Scientist: A loop glutamate on the target meets a lysine, a tyrosine and a phenylalanine from our antibody Fv. The target is a transcription factor MYC/MYB N-terminal domain-containing protein from Polarella glacialis, possibly just one domain of it.

The target sequence is: MAQADVEQACKESGACYAVYWGFDEAAKVLKPMAHFNPAERIAAVKAKTGKDDLFTTESYKFTMKPGEGSVGRTYASGEPSFFQDVDALPQDSFLRKDIAKQFGIVSIAMKPFGKGVLEVGSAVKWDVCDWASSQC

The starting Fv is: VH: EVKLVESGGGLVQPGGSLKLSCATSGFTFSNNYMYWVRQNSEKRLEWVAFIRYDGSEIFYADIVKGRFTISRDNAKNTLYLQMSRLKSEDTAMYYCTRFDPNLYYDNDKEYRTYDWGQGTLVTVSA VL: DIQMTQTTSSLSASLGDRVTISCRASQDVYGILNWYQQKPDGTVKLLIFYAKYLQSGVPSRFSGSGSGTDYSLTISNLEQEDIATYFCQQKTASSSTFGGGTKLEIL

Predicted starting complex, target first:
């Protein structure tokens, strides 16, 4: 799915990353199909961890069924979601809690997009997210 | 404190019209999806209409389509339902409800903003 | 349309009891299911969202469970204030429908 869409979502939201979760018709799950990180985010994570791993690249290890986790619920409900602090969410509500903490992701917004879910997130706490309440 | 206050209900004959209003306070109305939900005399709940926070997208239940019009005035923080060609089966308590997709925590718990008003009664009787 | 069925329309129980209210969907609703309490004065309050998560401010004696087509609301240690009608609602991307309600009375 469109690389330009994740780049645009990241730019428009001021996020430190974006991920597109596409619905795989054969497997009947949502999985990452495109992602974007600004160069400054990549450099900051490399400087802190000494590794090339990112929240986005680690997210490829996850798939979500409709209704499963925050991504699966956004897909199944058709409602956008905004989480000011994902560390406060129950583990079964946000399946990537451990890697979000590892990579310092604080706020995440999601909305239905195409045949999937478009996600942006920030290492700085967002009080509100107008991006989440709009349609792409 | 979140408030949704419906008004404009009353007694009307079949074929008649009414306009319902929902005055809101205690939240940012222009960020909210808004809905009308009704409850008939048999206590059944039924979604009636939806309007996006900016008014750009509107959906109706099939049974009211073409007869009801949902609208909003973001400057006045008010939701409306114009009802026309009313039928006896439209007799119900009409509730205004909201949803803000911005998720806010209360005591470190996930919170959903599915708030309801107290309702306004519409009676359609010959 | 997705049909939501609450087969028990009325239920009587004693203070301190545990009751379970069932809700069945005509097709998978993926856990996108809310439970509401309607008090006798008509006031409606969200109790549970996404089948199992307790809304802030709702007593912990309320809990939700289920998946697929079968969902339940459990109320433990019933109190006088729990006299109400309880509704399930599915709210998937294409539709929203409610169950017929279960009226709870305390003996």
């Amino acid at each position: 799915m469109a690389q330009a869409d994740v780049e645009q979502a990241c730019k428009e939201s001021g996020a430190c990353y974006a991920v597109y979760w596409g619905f795989d018709e054969a497997a009947k799950v949502l999985k990452p199909m495109a992602h974007f990180n600004p160069a400054e985010r990549i450099a900051a994570v490399k400087a802190k961890t000494g590794k090339d791993d990112l929240f986005t690249t680690e997210s490829y290890k996850f798939t979500m069924k409709p209704g499963e986790g925050s991504v699966g619920r956004t897909y199944a409900s058709g409602e956008p979601s905004f989480f000011q602090d994902v560390d406060a969410l129950p583990q079964d509500s946000f399946l990537r809690k451990d890697i979000a903490k590892q990579f310092g992701i604080v706020s995440i917004a999601m909305k239905p997009f195409g045949k999937g879910v478009l996600e942006v997130g920030s290492a700085v706490k967002w009080d509100v997210c107008d991006w989440a309440s709009s349609q792409c | 404190e979140v408030k949704l206050v419906e008004s404009g209900g009353g007694l009307v004959q079949p074929g008649g019209s009414l306009k319902l209003s929902c005055a809101t306070s205690g939240f940012t109305f222009s960020n909210n999806y808004m809905y009308w939900v009704r409850q008939n005399s048999e206590k059944r709940l039924e979604w009636v209409a939806f309007i996006r926070y900016d008014g750009s997208e509107i959906f109706y239940a099939d049974i009211v389509k073409g007869r009801f019009t949902i609208s909003r005035d973001n400057a006045k923080n008010t939701l409306y339902l114009q009802m026309s060609r009313l039928k006896s089966e439209d007799t119900a308590m009409y509730y205004c409800t909201r949803f803000d997709p911005n998720l806010y925590y209360d005591n470190d718990k996930e919170y959903r903003t599915y708030d309801w008003g107290q309702g306004t009664l519409v009676t359609v009787s010959a | 349309d997705i049909q939501m069925t609450q087969t028990t329309s009325s239920l009587s129980a004693s203070l301190g009891d545990r009751v379970t209210i069932s809700c069945r969907a005509s097709q998978d609703v993926y856990g996108i299911l809310n439970w509401y309490q309607q008090k006798p004065d008509g006031t409606v309050k969200l109790l549970i969202f996404y089948a199992k998560y307790l809304q802030s401010g709702v007593p912990s004696r309320f809990s939700g469970s289920g998946s697929g087509t079968d969902y339940s609301l459990t109320i433990s240690n019933l109190e006088q204030e729990d006299i109400a009608t309880y509704f399930c609602q599915q709210k998937t991307a294409s539709s929203s429908t409610f169950g017929g309600g279960t009226k709870l009375e305390i003996l």

Colleague: That glutamate is E79, numbering sequentially along each chain, as we also do for the antibody. All the structures and outcomes here are computed, and none has been checked by experiment.

Scientist: What does the replacement Y50N do in light-chain CDR-L2?

Colleague: Predicted affinity falls sharply. Light-chain Y50 lies against R73 on a target helix, and with asparagine there is no reliably modelled complex. A broad ring suits arginine's flat, charged end, which a short amide probably cannot cover. The starting design remains the running best.

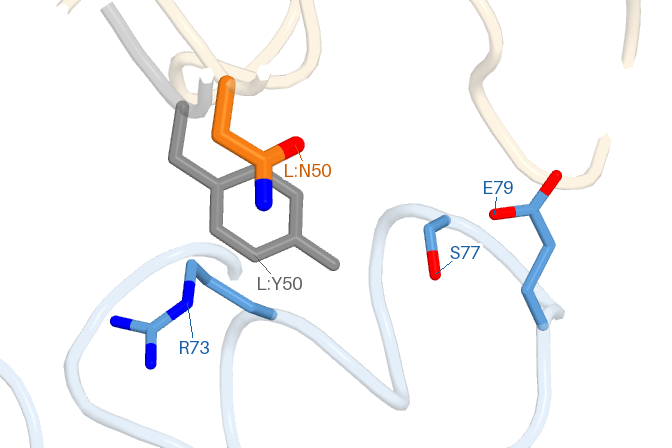
Light-chain Y50N, with the old side chain in gray, the new one in orange, and target R73, S77 and E79 in blue. The close-ups each come from a single predicted structure, whose polar contacts are dashed; the discussion ignores those that don't recur across predictions.

Scientist: What about heavy-chain E110F, in CDR-H3?

Colleague: Predicted affinity rises, and this mutant becomes the running best. The glutamate only grazes target F83, L89 and S93, whereas phenylalanine settles against L89, P90 and S93. This largely nonpolar patch seems to prefer a ring to a charge, even though hydrogen bonds to the backbone of target S133 and S77 disappear elsewhere.

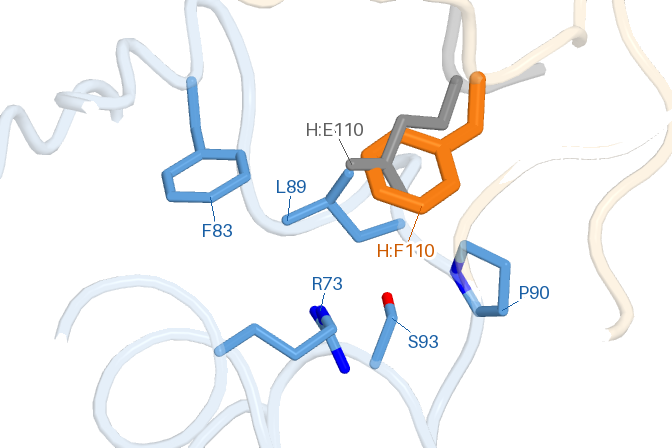
Heavy-chain E110F with target R73, F83, L89, P90 and S93.

Scientist: And light-chain Y30R, in CDR-L1?

Colleague: It is predicted to be strongly deleterious, so Y30 stays. The tyrosine rests on target P66 and A76, small nonpolar residues that presumably offer a charged arginine little. The mutant cannot be placed with confidence, so its contacts are unknown.

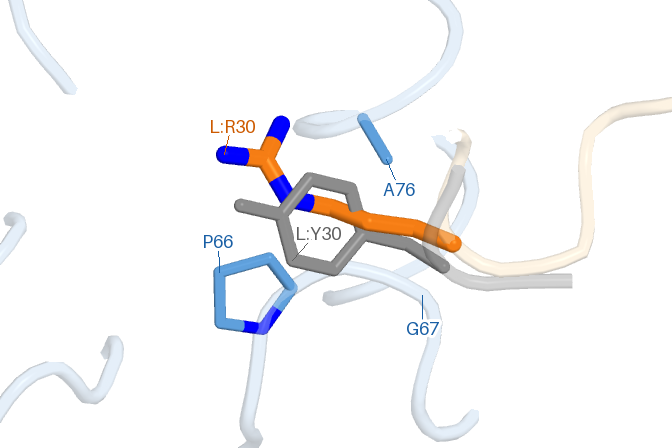
Light-chain Y30R with target P66, G67 and A76.

Scientist: How does light-chain Y50M fare?

Colleague: It is far inferior by the score and is dropped. No dependable arrangement emerges once the ring against target R73 is gone. Methionine is sizeable and hydrophobic, which suggests those properties alone cannot substitute for tyrosine here.

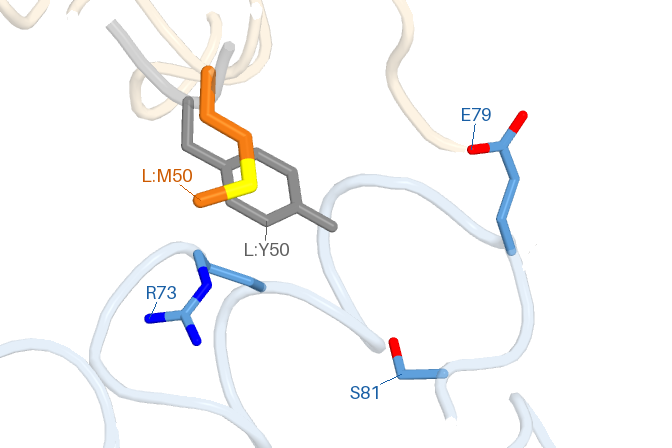
Light-chain Y50M with target R73, E79 and S81.

Scientist: Suppose heavy-chain N102I and F110L come together?

Colleague: The pair is predicted to be neutral, and neither is kept. Isoleucine touches target F82 just as asparagine does. Leucine retains target L89 but gives up P90 and S93, while heavy-chain Y53 regains its hydrogen bond to the target S133 backbone. Gains and losses may cancel, but the replacements cannot be judged separately.

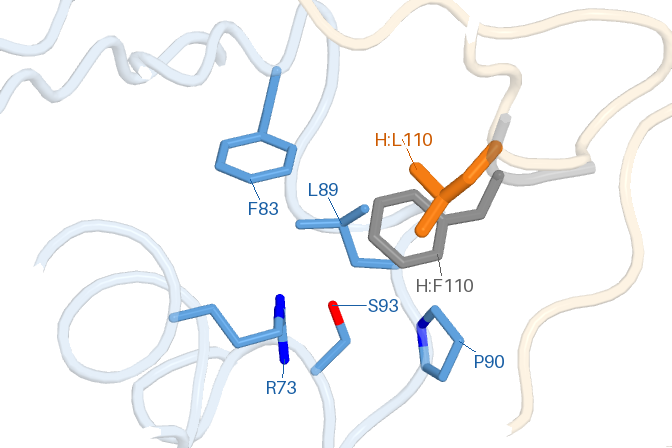
Heavy-chain F110L with target R73, F83, L89, P90 and S93.

Scientist: What happens with light-chain A93Q, in CDR-L3?

Colleague: Predicted affinity holds about level, so alanine stays. Its backbone already hydrogen-bonds to that of target A76. Glutamine preserves this and adds bonds to the backbone of target Y75 and S77. Such bonds may merely repay the cost of taking polar groups out of water.

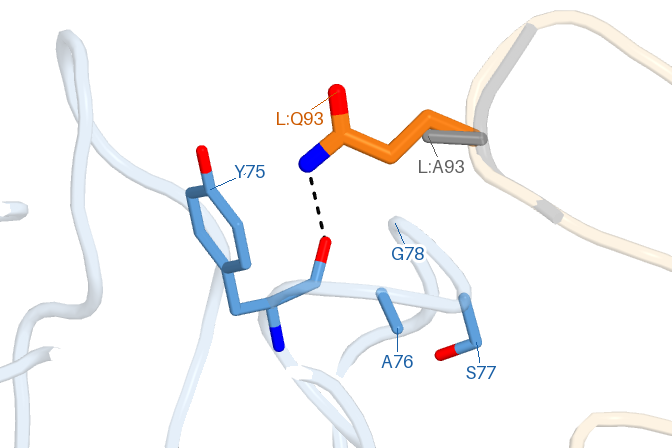
Light-chain A93Q with target Y75, A76, S77 and G78.

Scientist: And heavy-chain F99H, in CDR-H3?

Colleague: That mutant is inferior by the score, leaving the running best unchanged. Phenylalanine leans on target E79, and histidine keeps that contact while adding a hydrogen bond. The contacts alone do not explain the decline, though burying a more polar ring could be costly.

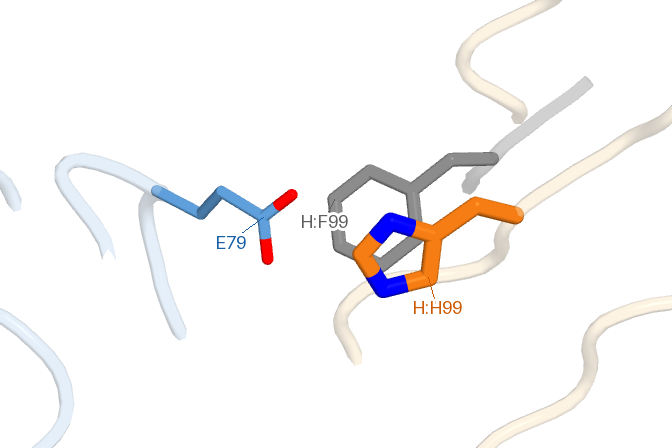
Heavy-chain F99H with target E79.

Scientist: Further along that loop, what does heavy-chain Y104Q do?

Colleague: It is predicted to be beneficial and is carried forward. In the running best, the tyrosine has no persistent partner, whereas glutamine fits against F82 and F83 on a target strand. Heavy-chain L103 loses F83, but heavy-chain Y105 gains hydrogen bonds to the backbone of target Q84 and D85. The slimmer side chain may let the loop seat more closely.

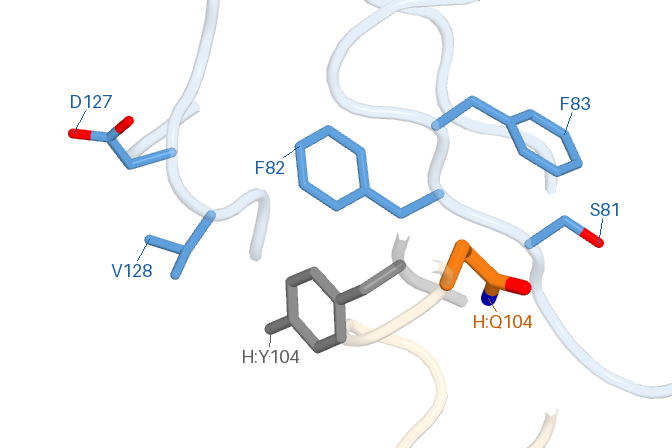
Heavy-chain Y104Q with target S81, F82, F83, D127 and V128.

Scientist: What of heavy-chain Y114V, near the end of CDR-H3?

Colleague: Predicted affinity falls, and the tyrosine is retained. It hydrogen-bonds to target E79, while valine makes no lasting contact with the target. Other contacts shift both ways, but the likely cause is that valine has neither the reach nor the hydroxyl to engage the carboxylate.

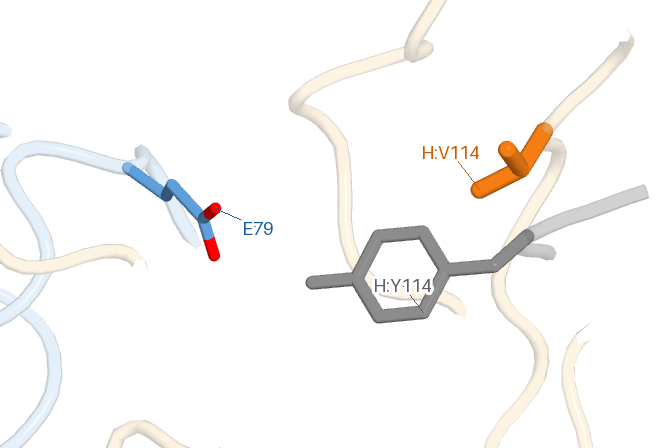
Heavy-chain Y114V with target E79.

Scientist: How does light-chain Y50N behave on the present running best?

Colleague: Again predicted affinity falls steeply, so it is discarded. Asparagine hardly reaches target R73, which tyrosine covers. Heavy-chain Q104 also loses target F82 and F83, and heavy-chain Y105 loses its packing against D85, suggesting that light-chain Y50 helps position the whole Fv.

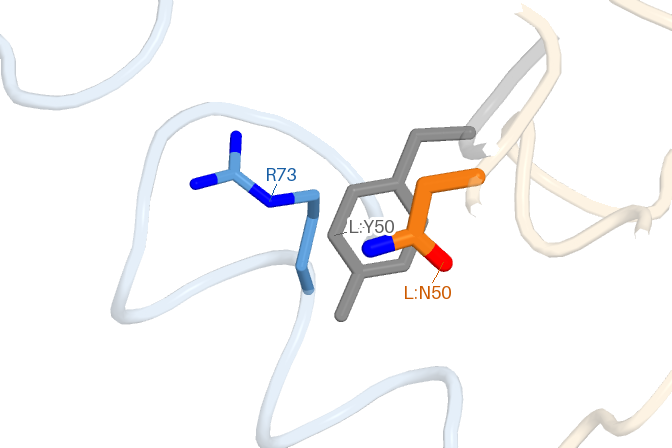
Light-chain Y50N with target R73.

Scientist: What about heavy-chain N31R in CDR-H1 together with Y53V in CDR-H2?

Colleague: This mutant is superior by the score and becomes the running best. Neither old residue holds a stable contact at this stage. Arginine now lies along target V128 and forms a salt bridge with D130, while valine meets S133. Heavy-chain N102 also gains a hydrogen bond to the target C129 backbone. Pairing opposite charges plausibly helps, but the credit belongs to both replacements jointly.

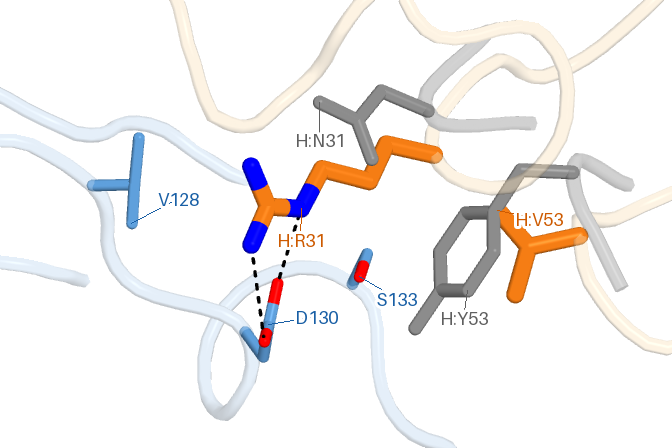
Heavy-chain N31R and Y53V with target V128, D130 and S133.

Scientist: And heavy-chain F99R?

Colleague: The replacement is predicted to be deleterious, so F99 stays. Arginine trades phenylalanine's packing for a salt bridge with target E79, but heavy-chain Y114 loses its hydrogen bond to E79, and heavy-chain N102 loses its bond to C129. Taken with histidine, this suggests a nonpolar neighbor suits a glutamate that already has polar partners.

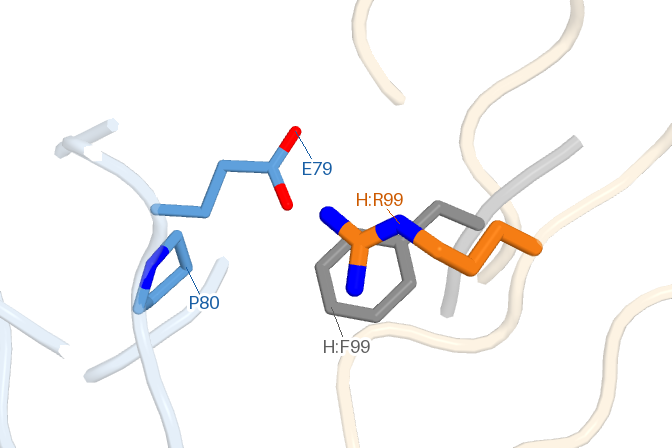
Heavy-chain F99R with target E79 and P80.

Scientist: How does heavy-chain Y105L turn out?

Colleague: Predicted affinity rises, giving a new running best. Tyrosine contacts target Q84 and A88, whereas leucine nestles against F83 and A88, probably a better match for a compact hydrophobic side chain. Heavy-chain N102 adds a backbone hydrogen bond to target Q84 and contact with V128, and heavy-chain Y33 reaches S133.

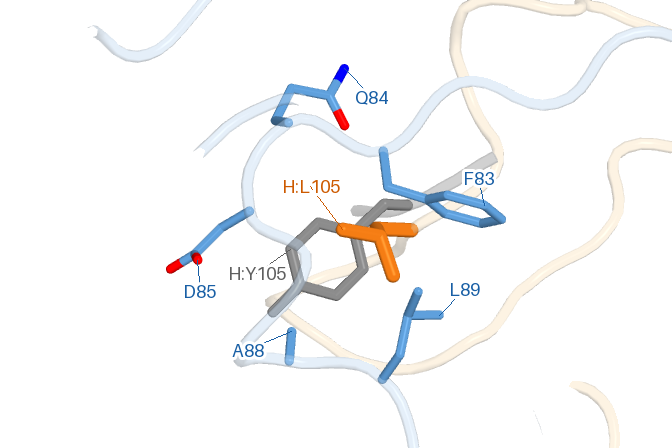
Heavy-chain Y105L with target F83, Q84, D85, A88 and L89.

Scientist: What does light-chain T92L do in CDR-L3?

Colleague: It is about equal by the score and is not kept. Threonine only brushes target A76 and S77. Leucine sits more firmly against A76, but apparently covers too little extra surface to matter.

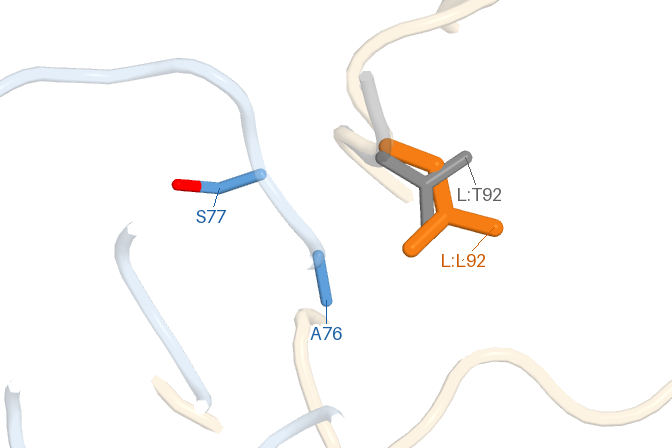
Light-chain T92L with target A76 and S77.

Scientist: Which design is best overall?

Colleague: The one carrying heavy-chain N31R, Y53V, Y104Q, Y105L and E110F, with the light chain unchanged. It is far superior to the start by the score, and its interface is confidently predicted.

Its sequence is: VH: EVKLVESGGGLVQPGGSLKLSCATSGFTFSRNYMYWVRQNSEKRLEWVAFIRVDGSEIFYADIVKGRFTISRDNAKNTLYLQMSRLKSEDTAMYYCTRFDPNLQLDNDKFYRTYDWGQGTLVTVSA VL: DIQMTQTTSSLSASLGDRVTISCRASQDVYGILNWYQQKPDGTVKLLIFYAKYLQSGVPSRFSGSGSGTDYSLTISNLEQEDIATYFCQQKTASSSTFGGGTKLEIL

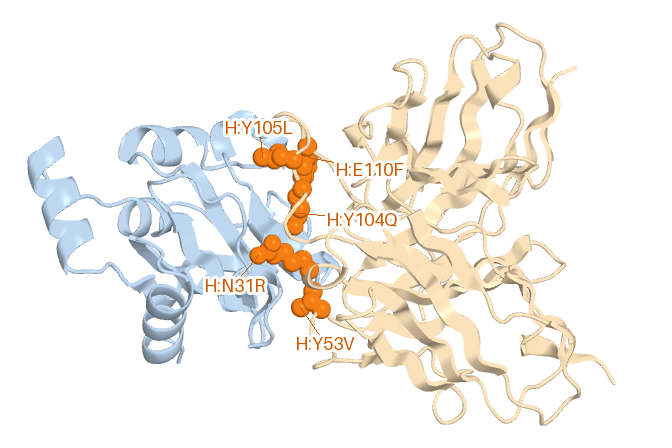
The final complex, with the target in pale blue, the binder in pale orange, and side chains that differ from the start as orange spheres.

Scientist: So what does this target want from a binder?

Colleague: The predictions favor aromatic rings at light-chain Y50, against target R73, and light-chain Y30, against P66 and A76. Around target E79, they favor nonpolar heavy-chain F99 and hydrogen-bonding heavy-chain Y114. Light-chain K91 and K52 form modelled salt bridges with target E79 and D92, though no mutant tests them.

The target patch of F83, A88, L89 and P90 appears to suit hydrophobic heavy-chain L105 and F110, with Q104 along the adjoining strand. Heavy-chain R31 and V53 are favored as a pair, putting a positive charge by target D130 and a small nonpolar group by S133.

The predictions argue against giving up those light-chain rings, shortening heavy-chain Y114 to valine, or making heavy-chain position 99 polar or charged. An added hydrogen bond or salt bridge does not by itself guarantee higher predicted affinity.